# Substitutions in a minibinder against a DinB family protein

An arginine on the N-terminal loop of this DinB family protein from Enterobacterales marks one edge of a largely helical, leucine-rich site. A 66-residue minibinder lays two helices across it. All structures and binding outcomes here come from computation, not from measurement.

Target sequence: MRKPSDLLVTLMELKKFQEMAFYDLLLSAECDAVPEVLCSASYWLNHIHIVDKIFRAHLGGEVHGFTSTVSDDIPELQLLRQEATNSNDWLIAYAASLDADTASERIQFTFTDGAPGDMTREEILLHLLTHASYHLSTCSPSLEKNGLTIPPMLLTTMLSSSRSDSL

Starting binder: MSESLRLQVANAKEFRRLILSYADELGEEYADRFYRAFLAAAVQSASEELREEGYTAEDFFDEVES

Computed backbone of the complex, before any changes:
């Protein structure tokens, strides 16, 4: 039957699905003629990736070297996509490893600005989802202004795709 | 409401349905706490946009639950 980790896994899978849909749009021929969309969305995808790596370090009890969550030094997009894929796969596997007790355990850490942080593992994973979804959603006006289709972001779209609509 | 916020509300509505569907397996108390944690995270992420467009956290909650 379904477990708490199954819910967290589904949420992390949606995060990966949303981000990959945006990477796929930006790497498509549709964006060849829309450099402002390419620049802006790449910046936010890189920001999402940096924040994910910071929190992965906190979740894993490891040290990271980041002093800021933003960078003007954006990796080549195909490389960034591969790094984000690997990072999201880590988050999915991490979510699958949790049970009700470990998901509710608190982690204490320091934000990049020096402020103290105190969150449960499940709260961190929820934050990473809503943080990514927010930044991707804020790209939607620019996409529409330039005649581009907003990539799929909804849970039901992901669930329909994973079932492949076979009957 | 802006297109960005409408997408976030639509997404949150689907998350609400998913999370509450776990109530039979996890217990209603846990599912409710998880849903509230999700809502808090979503509003926190969107807080600047909500404020700039003249919406409160309660406006966001009402839209998700409508």
């Amino acid at each position: 039957m379904r477990k708490p980790s199954d819910l967290l896994v589904t949420l992390m899978e949606l995060k990966k699905f949303q981000e990959m849909a945006f990477y796929d749009l930006l790497l498509s021929a549709e964006c060849d003629a829309v450099p402002e969309v390419l620049c802006s969305a790449s910046y936010w995808l890189n920001h999402i990736h940096i924040v994910d790596k910071i929190f992965r370090a906190h979740l894993g009890g490891e040290v990271h070297g980041f002093t800021s969550t933003v960078s003007d030094d954006i990796p080549e997009l195909q490389l960034l996509r591969q790094e984000a894929t690997n990072s999201n796969d880590w988050l999915i596997a991490y979510a699958a490893s949790l049970d009700a007790d470990t998901a509710s355990e608190r982690i204490q850490f320091t934000f990049t600005d020096g402020a103290p942080g105190d969150m449960t593992r499940e709260e961190i994973l929820l934050h990473l989802l809503t943080h990514a979804s927010y930044h991707l959603s804020t790209c939607s006006p620019s996409l529409e202004k330039n005649g581009l289709t907003i990539p799929p972001m909804l849970l039901t779209t992901m669930l329909s795709s994973s079932r492949s609509d076979s009957l | 409401m802006s297109e960005s916020l409408r997408l976030q509300v639509a997404n949150a509505k689907e998350f609400r349905r998913l999370i509450l569907s776990y109530a039979d397996e996890l217990g209603e108390e846990y599912a409710d706490r998880f849903y509230r944690a999700f809502l808090a995270a979503a509003v926190q992420s969107a807080s600047e946009e909500l404020r700039e467009e003249g919406y409160t956290a309660e406006d966001f909650f009402d839209e998700v639950e409508s």

Each variant is built on and compared with the working design, the best so far, which changes only when substitutions are carried forward.

## N11Y and E49W

What do aromatic residues at binder positions 11 and 49 do? The variant is predicted to bind much worse. In the first helix, Tyr11 trades target Leu154 for Ser133 and Met153. In the second, Trp49 lies against target Tyr134, Ser137 and Thr138, a surface glutamate only grazes. These contacts do not explain the loss.

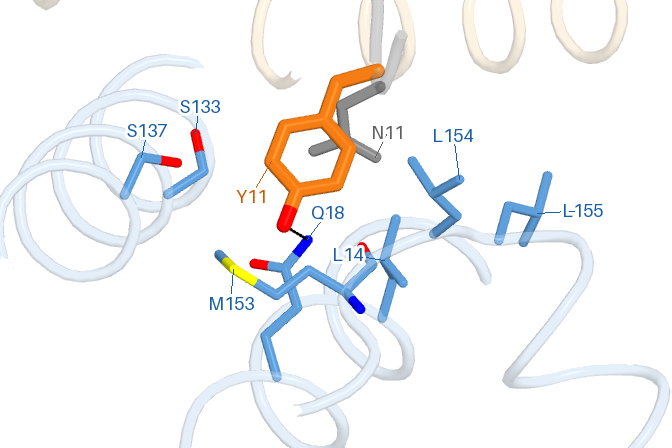
N11Y near target Ser133, Met153 and Leu154, with the old side chain gray, the new one orange and target residues blue. Dashes in these pictures mark polar contacts in a single prediction; the text follows the consensus of the predictions, so the two can differ.

## A37Y

How does tyrosine fare in place of the binder's Ala37? Predicted binding is much worse. The ring meets target Leu126 more fully, but binder Ala41 and Ser45 lose their hydrogen bonds to target Thr130, suggesting that the bulk displaces the second helix.

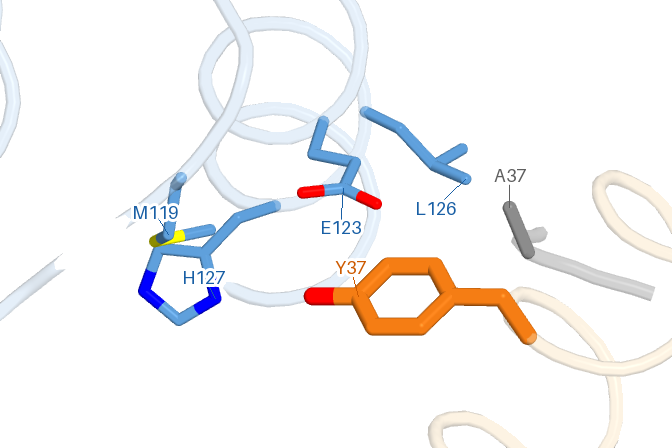
A37Y beside target Glu123, Leu126 and His127.

## S4N and L18A

What follows from enlarging binder Ser4 while trimming Leu18? The pair is predicted to bind much worse. Asn4 still hydrogen-bonds to target Ser137, but Ala18 gives up target Leu7 and Thr10, keeping only Leu155. Lost hydrophobic contact is a plausible cause, though neither substitution is isolated.

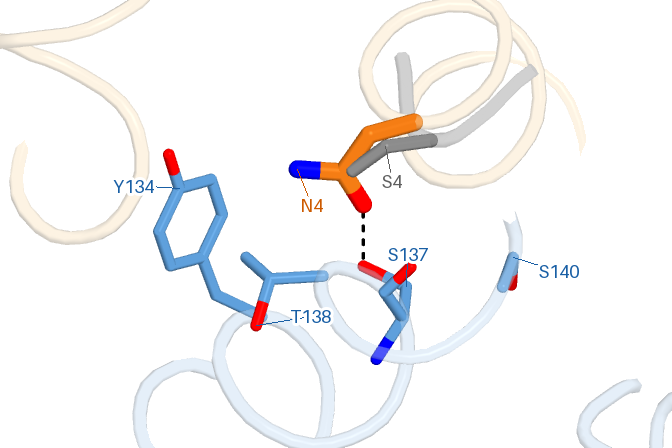
S4N beside target Ser137 and Thr138.

## E14L and Y22K

Can leucine and lysine replace the binder's Glu14 and Tyr22? This variant is predicted to bind worse. Leu14 touches target Thr156 and Leu159 but cannot reproduce glutamate's hydrogen bonds to the target's Leu155–Thr156 loop. Lys22 finds no lasting partner, whereas tyrosine rests against target Arg2, Asp6 and Leu7. Either loss could matter.

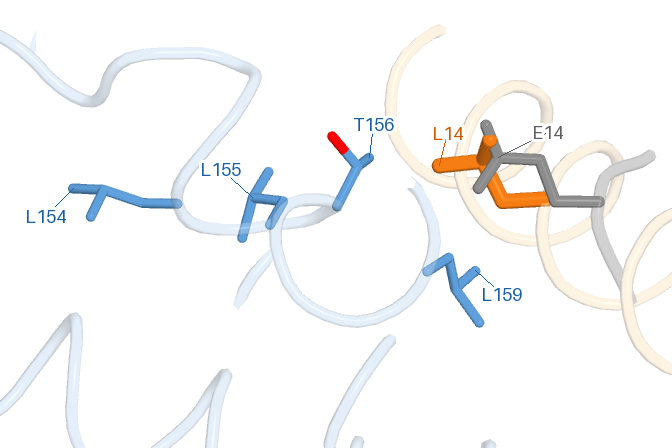
E14L beside target Leu155, Thr156 and Leu159.

## F38K and S45N

What happens with lysine and asparagine in the binder's second helix? Binding is predicted to be much worse. The complex cannot be modelled reliably, so the new contacts are unknown. The original Phe38 covers target Leu126 and Thr130, where burying a charge would probably be costly, but replacing Ser45 may contribute too.

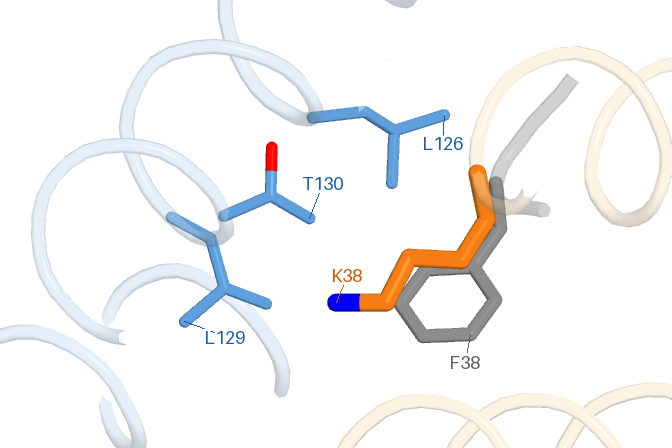
F38K with target Leu126, Leu129 and Thr130.

## Y30H

How does histidine compare with the binder's Tyr30? The variant is predicted to bind worse. His30 keeps a hydrogen bond to target Glu122 and also touches Ala100, while binder Ser45 sits less snugly against target Thr130. The contacts offer no clear explanation.

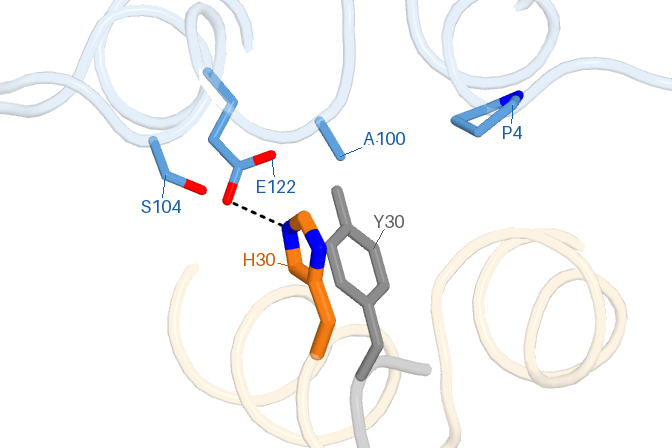
Y30H near target Ala100 and Glu122.

## S45M

Does methionine suit binder position 45? Predicted binding worsens. Met45 reaches target His131 as well as Thr130 and Tyr134, but serine's hydrogen bond to Thr130 disappears, as does the one from the binder's Ala41 backbone. A small hydroxyl side chain probably lets the helices sit closer.

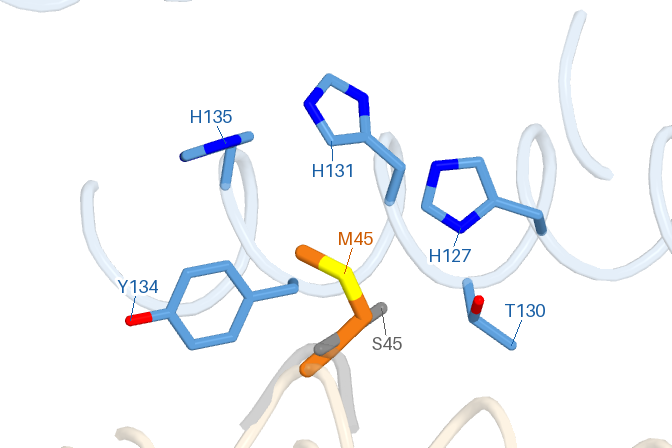
S45M against target Thr130, His131 and Tyr134.

## F34L

What if the binder's Phe34 becomes leucine? The design is predicted to bind worse. Phenylalanine spans two target helices, touching Leu7, Leu8 and Leu11 on one and Glu122 and Leu126 on the other. Leucine reaches only the latter, apparently leaving a hydrophobic hollow underfilled.

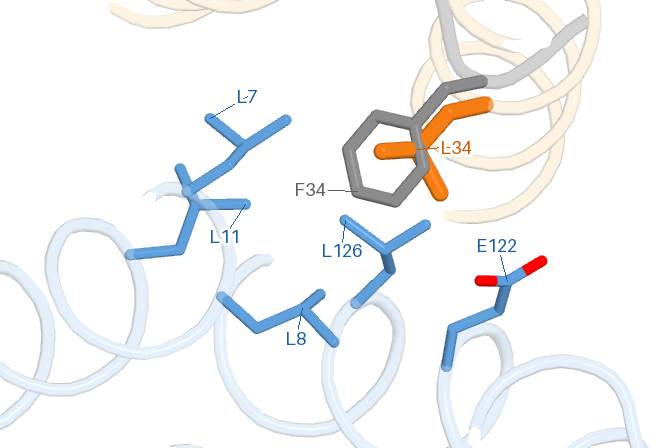
F34L among target Leu7, Leu8, Leu11, Glu122 and Leu126.

## N11E and S45D

How do acids fare at binder positions 11 and 45? This combination is predicted to bind much worse. Glu11 only skims the target. Asp45 hydrogen-bonds to target Thr130 and the His131 backbone, but binder Ala41 loses its bond to Thr130. The new bonding may not repay the cost of stripping water from a carboxylate.

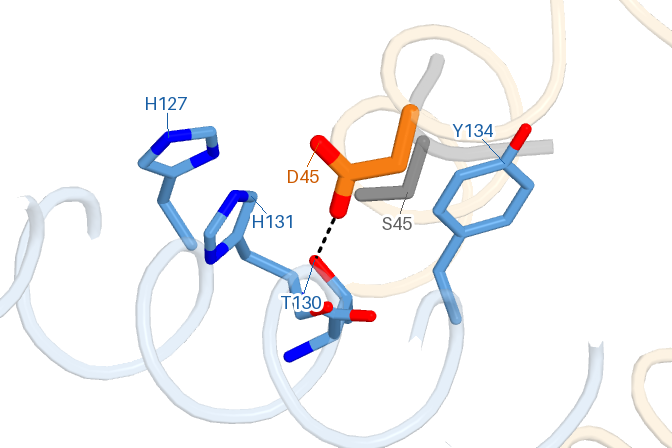
S45D beside target Thr130, His131 and Tyr134.

## E25D

What does shortening the binder's Glu25 do? The variant is predicted to bind better, and E25D is carried forward. Asp25, in the first helix, keeps the salt bridge to target Arg2, adds a hydrogen bond to its backbone and touches target Met1. The shorter acid seems to fit this loop more closely.

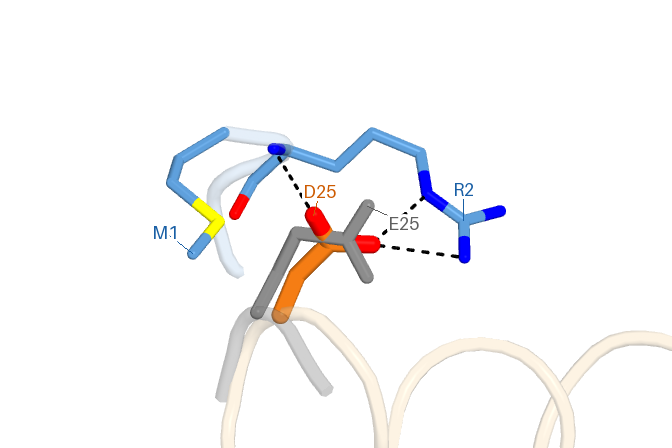
E25D beside target Met1 and Arg2.

## N11I and E49Q

What comes of isoleucine at binder position 11 and glutamine at 49? Binding is predicted to be better, and both join the working design. Ile11 settles against target Met153, which asparagine only brushes, while Gln49 preserves contact with target Tyr134. The hydrophobic pairing with methionine may help, but so may removing a charge at 49.

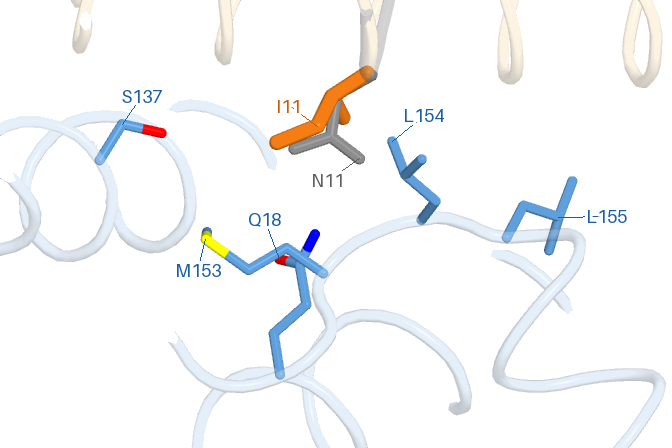
N11I near target Gln18, Met153 and Leu154.

## I19V and D25W

How does the binder respond to valine at 19 and tryptophan at 25? It is predicted to bind worse. Val19 scarcely reaches target Leu7, which isoleucine contacts. Trp25 leans on target Arg2 but forfeits the salt bridge and the contact with target Met1. Both changes could contribute.

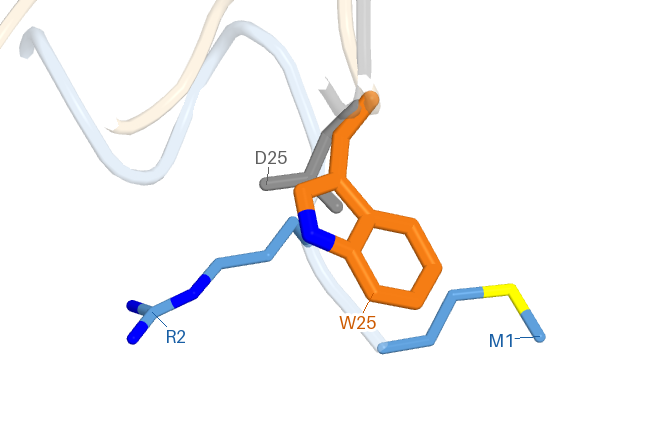
D25W, from the paired substitution, beside target Met1 and Arg2.

## Y22W and F34Y

Can other aromatics stand in for binder Tyr22 and Phe34? This pair is predicted to bind much worse. Trp22 keeps its neighbors but lacks tyrosine's hydrogen bond to the target's Leu7 backbone. Tyr34 hydrogen-bonds to target Glu122 yet leaves Leu11 and Leu126. Its hydroxyl may pull the ring out of the hollow, although the two effects cannot be separated.

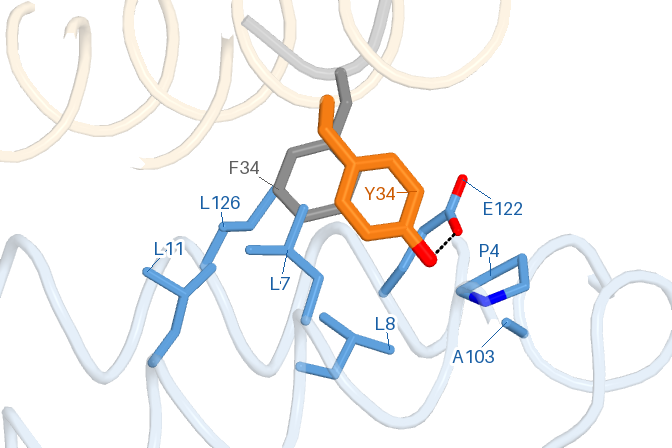
F34Y among target Leu11, Glu122 and Leu126.

## A41Y

What does a large ring do at binder position 41? The variant is predicted to bind about as well, and alanine stays. Tyr41 exchanges alanine's contacts with target Leu126 and Thr130 for Met119, Glu123 and His127, so gains and losses may cancel.

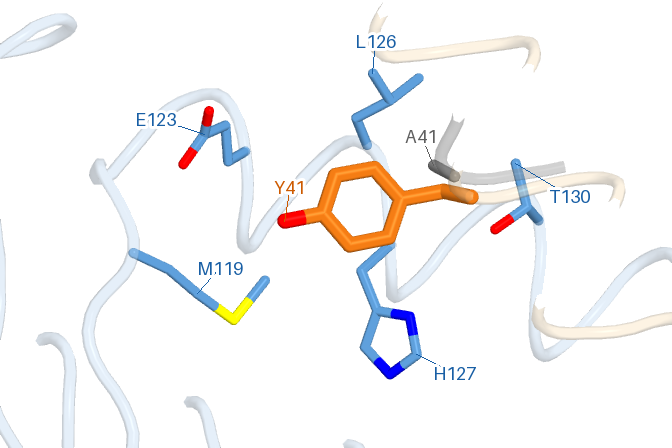
A41Y near target Met119, Glu123 and His127.

## E3R

Does reversing the charge of binder Glu3 matter? Predicted binding is essentially unchanged, so the substitution is not kept. Arg3 forms a salt bridge with target Glu144, replacing a close approach of like charges. Water may screen both interactions at this end of the interface.

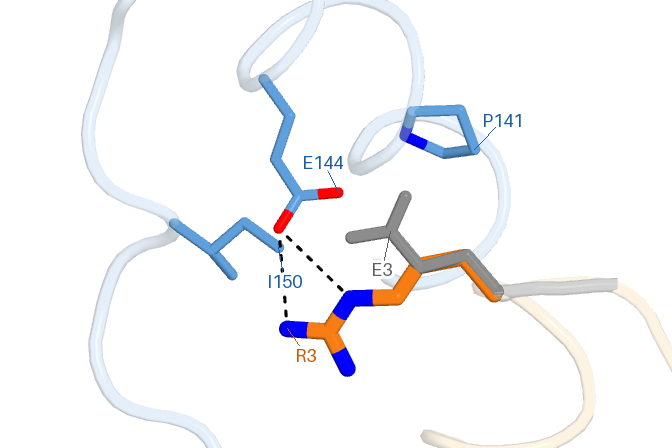
E3R near target Pro141 and Glu144.

## D25W

What does tryptophan at binder position 25 do alone? The design is predicted to bind worse. Contact with target Met1 and the salt bridge to Arg2 vanish again, and the binder's Ser21 backbone loses its hydrogen bond to that arginine. This supports a preference for an acid here.

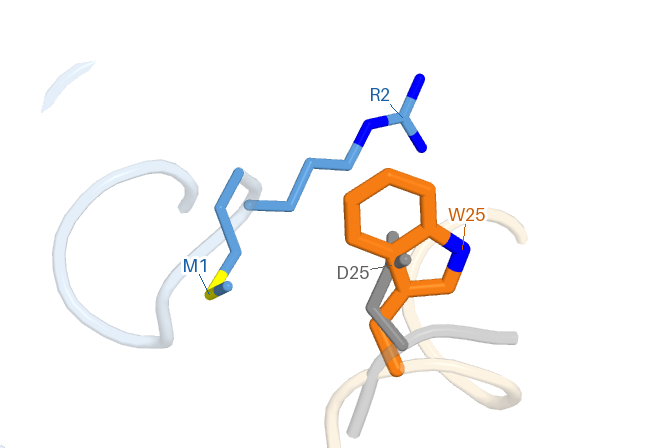
D25W alone, beside target Met1 and Arg2.

## Y22F

Does the binder's Tyr22 need its hydroxyl? The variant is predicted to bind about equally well, and tyrosine remains. Phe22 loses the hydrogen bond to the target's Leu7 backbone but still rests against Arg2, Asp6 and Leu7, suggesting that the ring does most of the work.

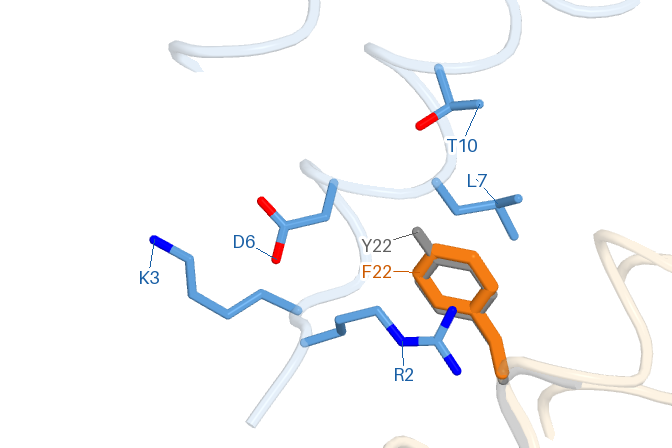
Y22F against target Arg2, Asp6 and Leu7.

## L18T and A41G

How do smaller residues fare at binder positions 18 and 41? The result is predicted to bind much worse. Thr18 retains target Leu155 but loses Leu7 and Thr10, as Ala18 does. Gly41 keeps only its backbone hydrogen bond to target Thr130. Reduced packing probably hurts, and glycine may also loosen the helix.

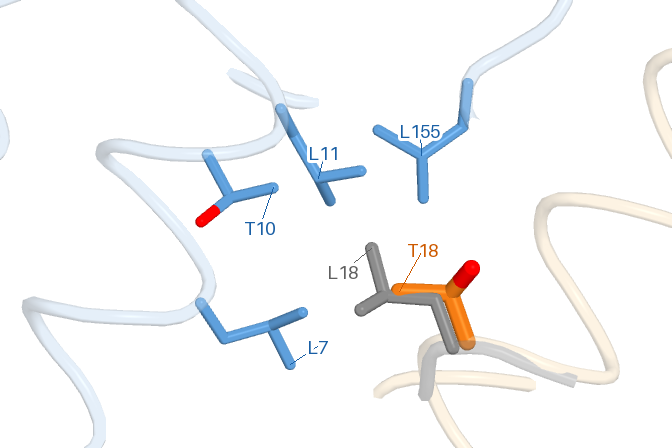
L18T among target Leu7, Thr10 and Leu155.

## F15I

What if isoleucine replaces Phe15 in the binder's first helix? The variant is predicted to bind better and becomes the working design. Ile15 keeps target Leu11 and Leu14 but loses Leu129. Meanwhile, binder Glu14 regains a hydrogen bond to the target's Leu155 backbone, and binder Arg33 forms a salt bridge with target Glu122. The smaller side chain may let both helices seat more comfortably.

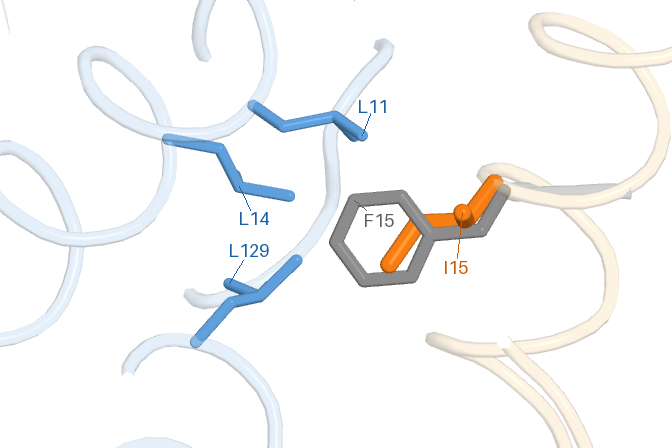
F15I beside target Leu11, Leu14 and Leu129.

## What the target wants from a binder

The best design overall carries N11I, F15I, E25D and E49Q. It is predicted to bind much better than the start, with a confidently modelled interface.

Final binder: MSESLRLQVAIAKEIRRLILSYADDLGEEYADRFYRAFLAAAVQSASEQLREEGYTAEDFFDEVES

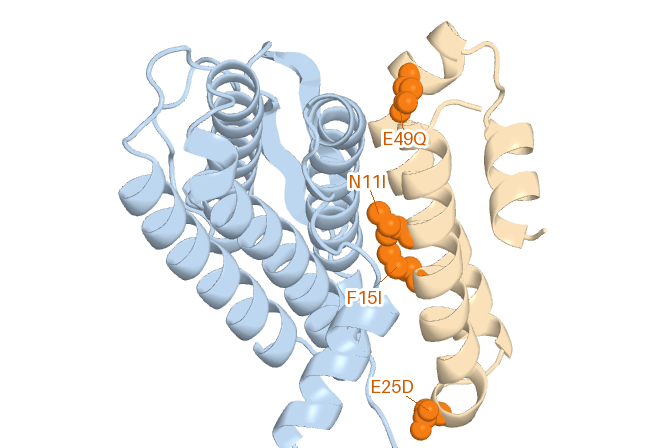
The final complex, with the target pale blue, the binder pale orange and side chains that differ from the start as orange spheres.

The predictions favor a well-fitted hydrophobic center against the target's leucines: binder Phe34 bridging two helices, Ile15 rather than phenylalanine, and a ring at 22, either tyrosine or phenylalanine. Binder Ile11, Leu18, Phe38 and Gln49 also appear suitable, though their evidence comes only from paired substitutions.

Around this center, the predictions favor well-placed polar groups on the binder: Asp25 for target Arg2, the small Ser45 for target Thr130, and probably Glu14 for the target's Leu155–Thr156 loop. Arginine at binder position 3 and tyrosine at 41 are tolerated without benefit.

They disfavor tryptophan at binder position 25, histidine at 30, leucine at 34, tyrosine at 37 and methionine at 45. Less certainly, they argue against shrinking Leu18 or placing charges at 11, 38 or 45. An added contact does not ensure better predicted binding, especially when existing hydrogen bonds are lost with it.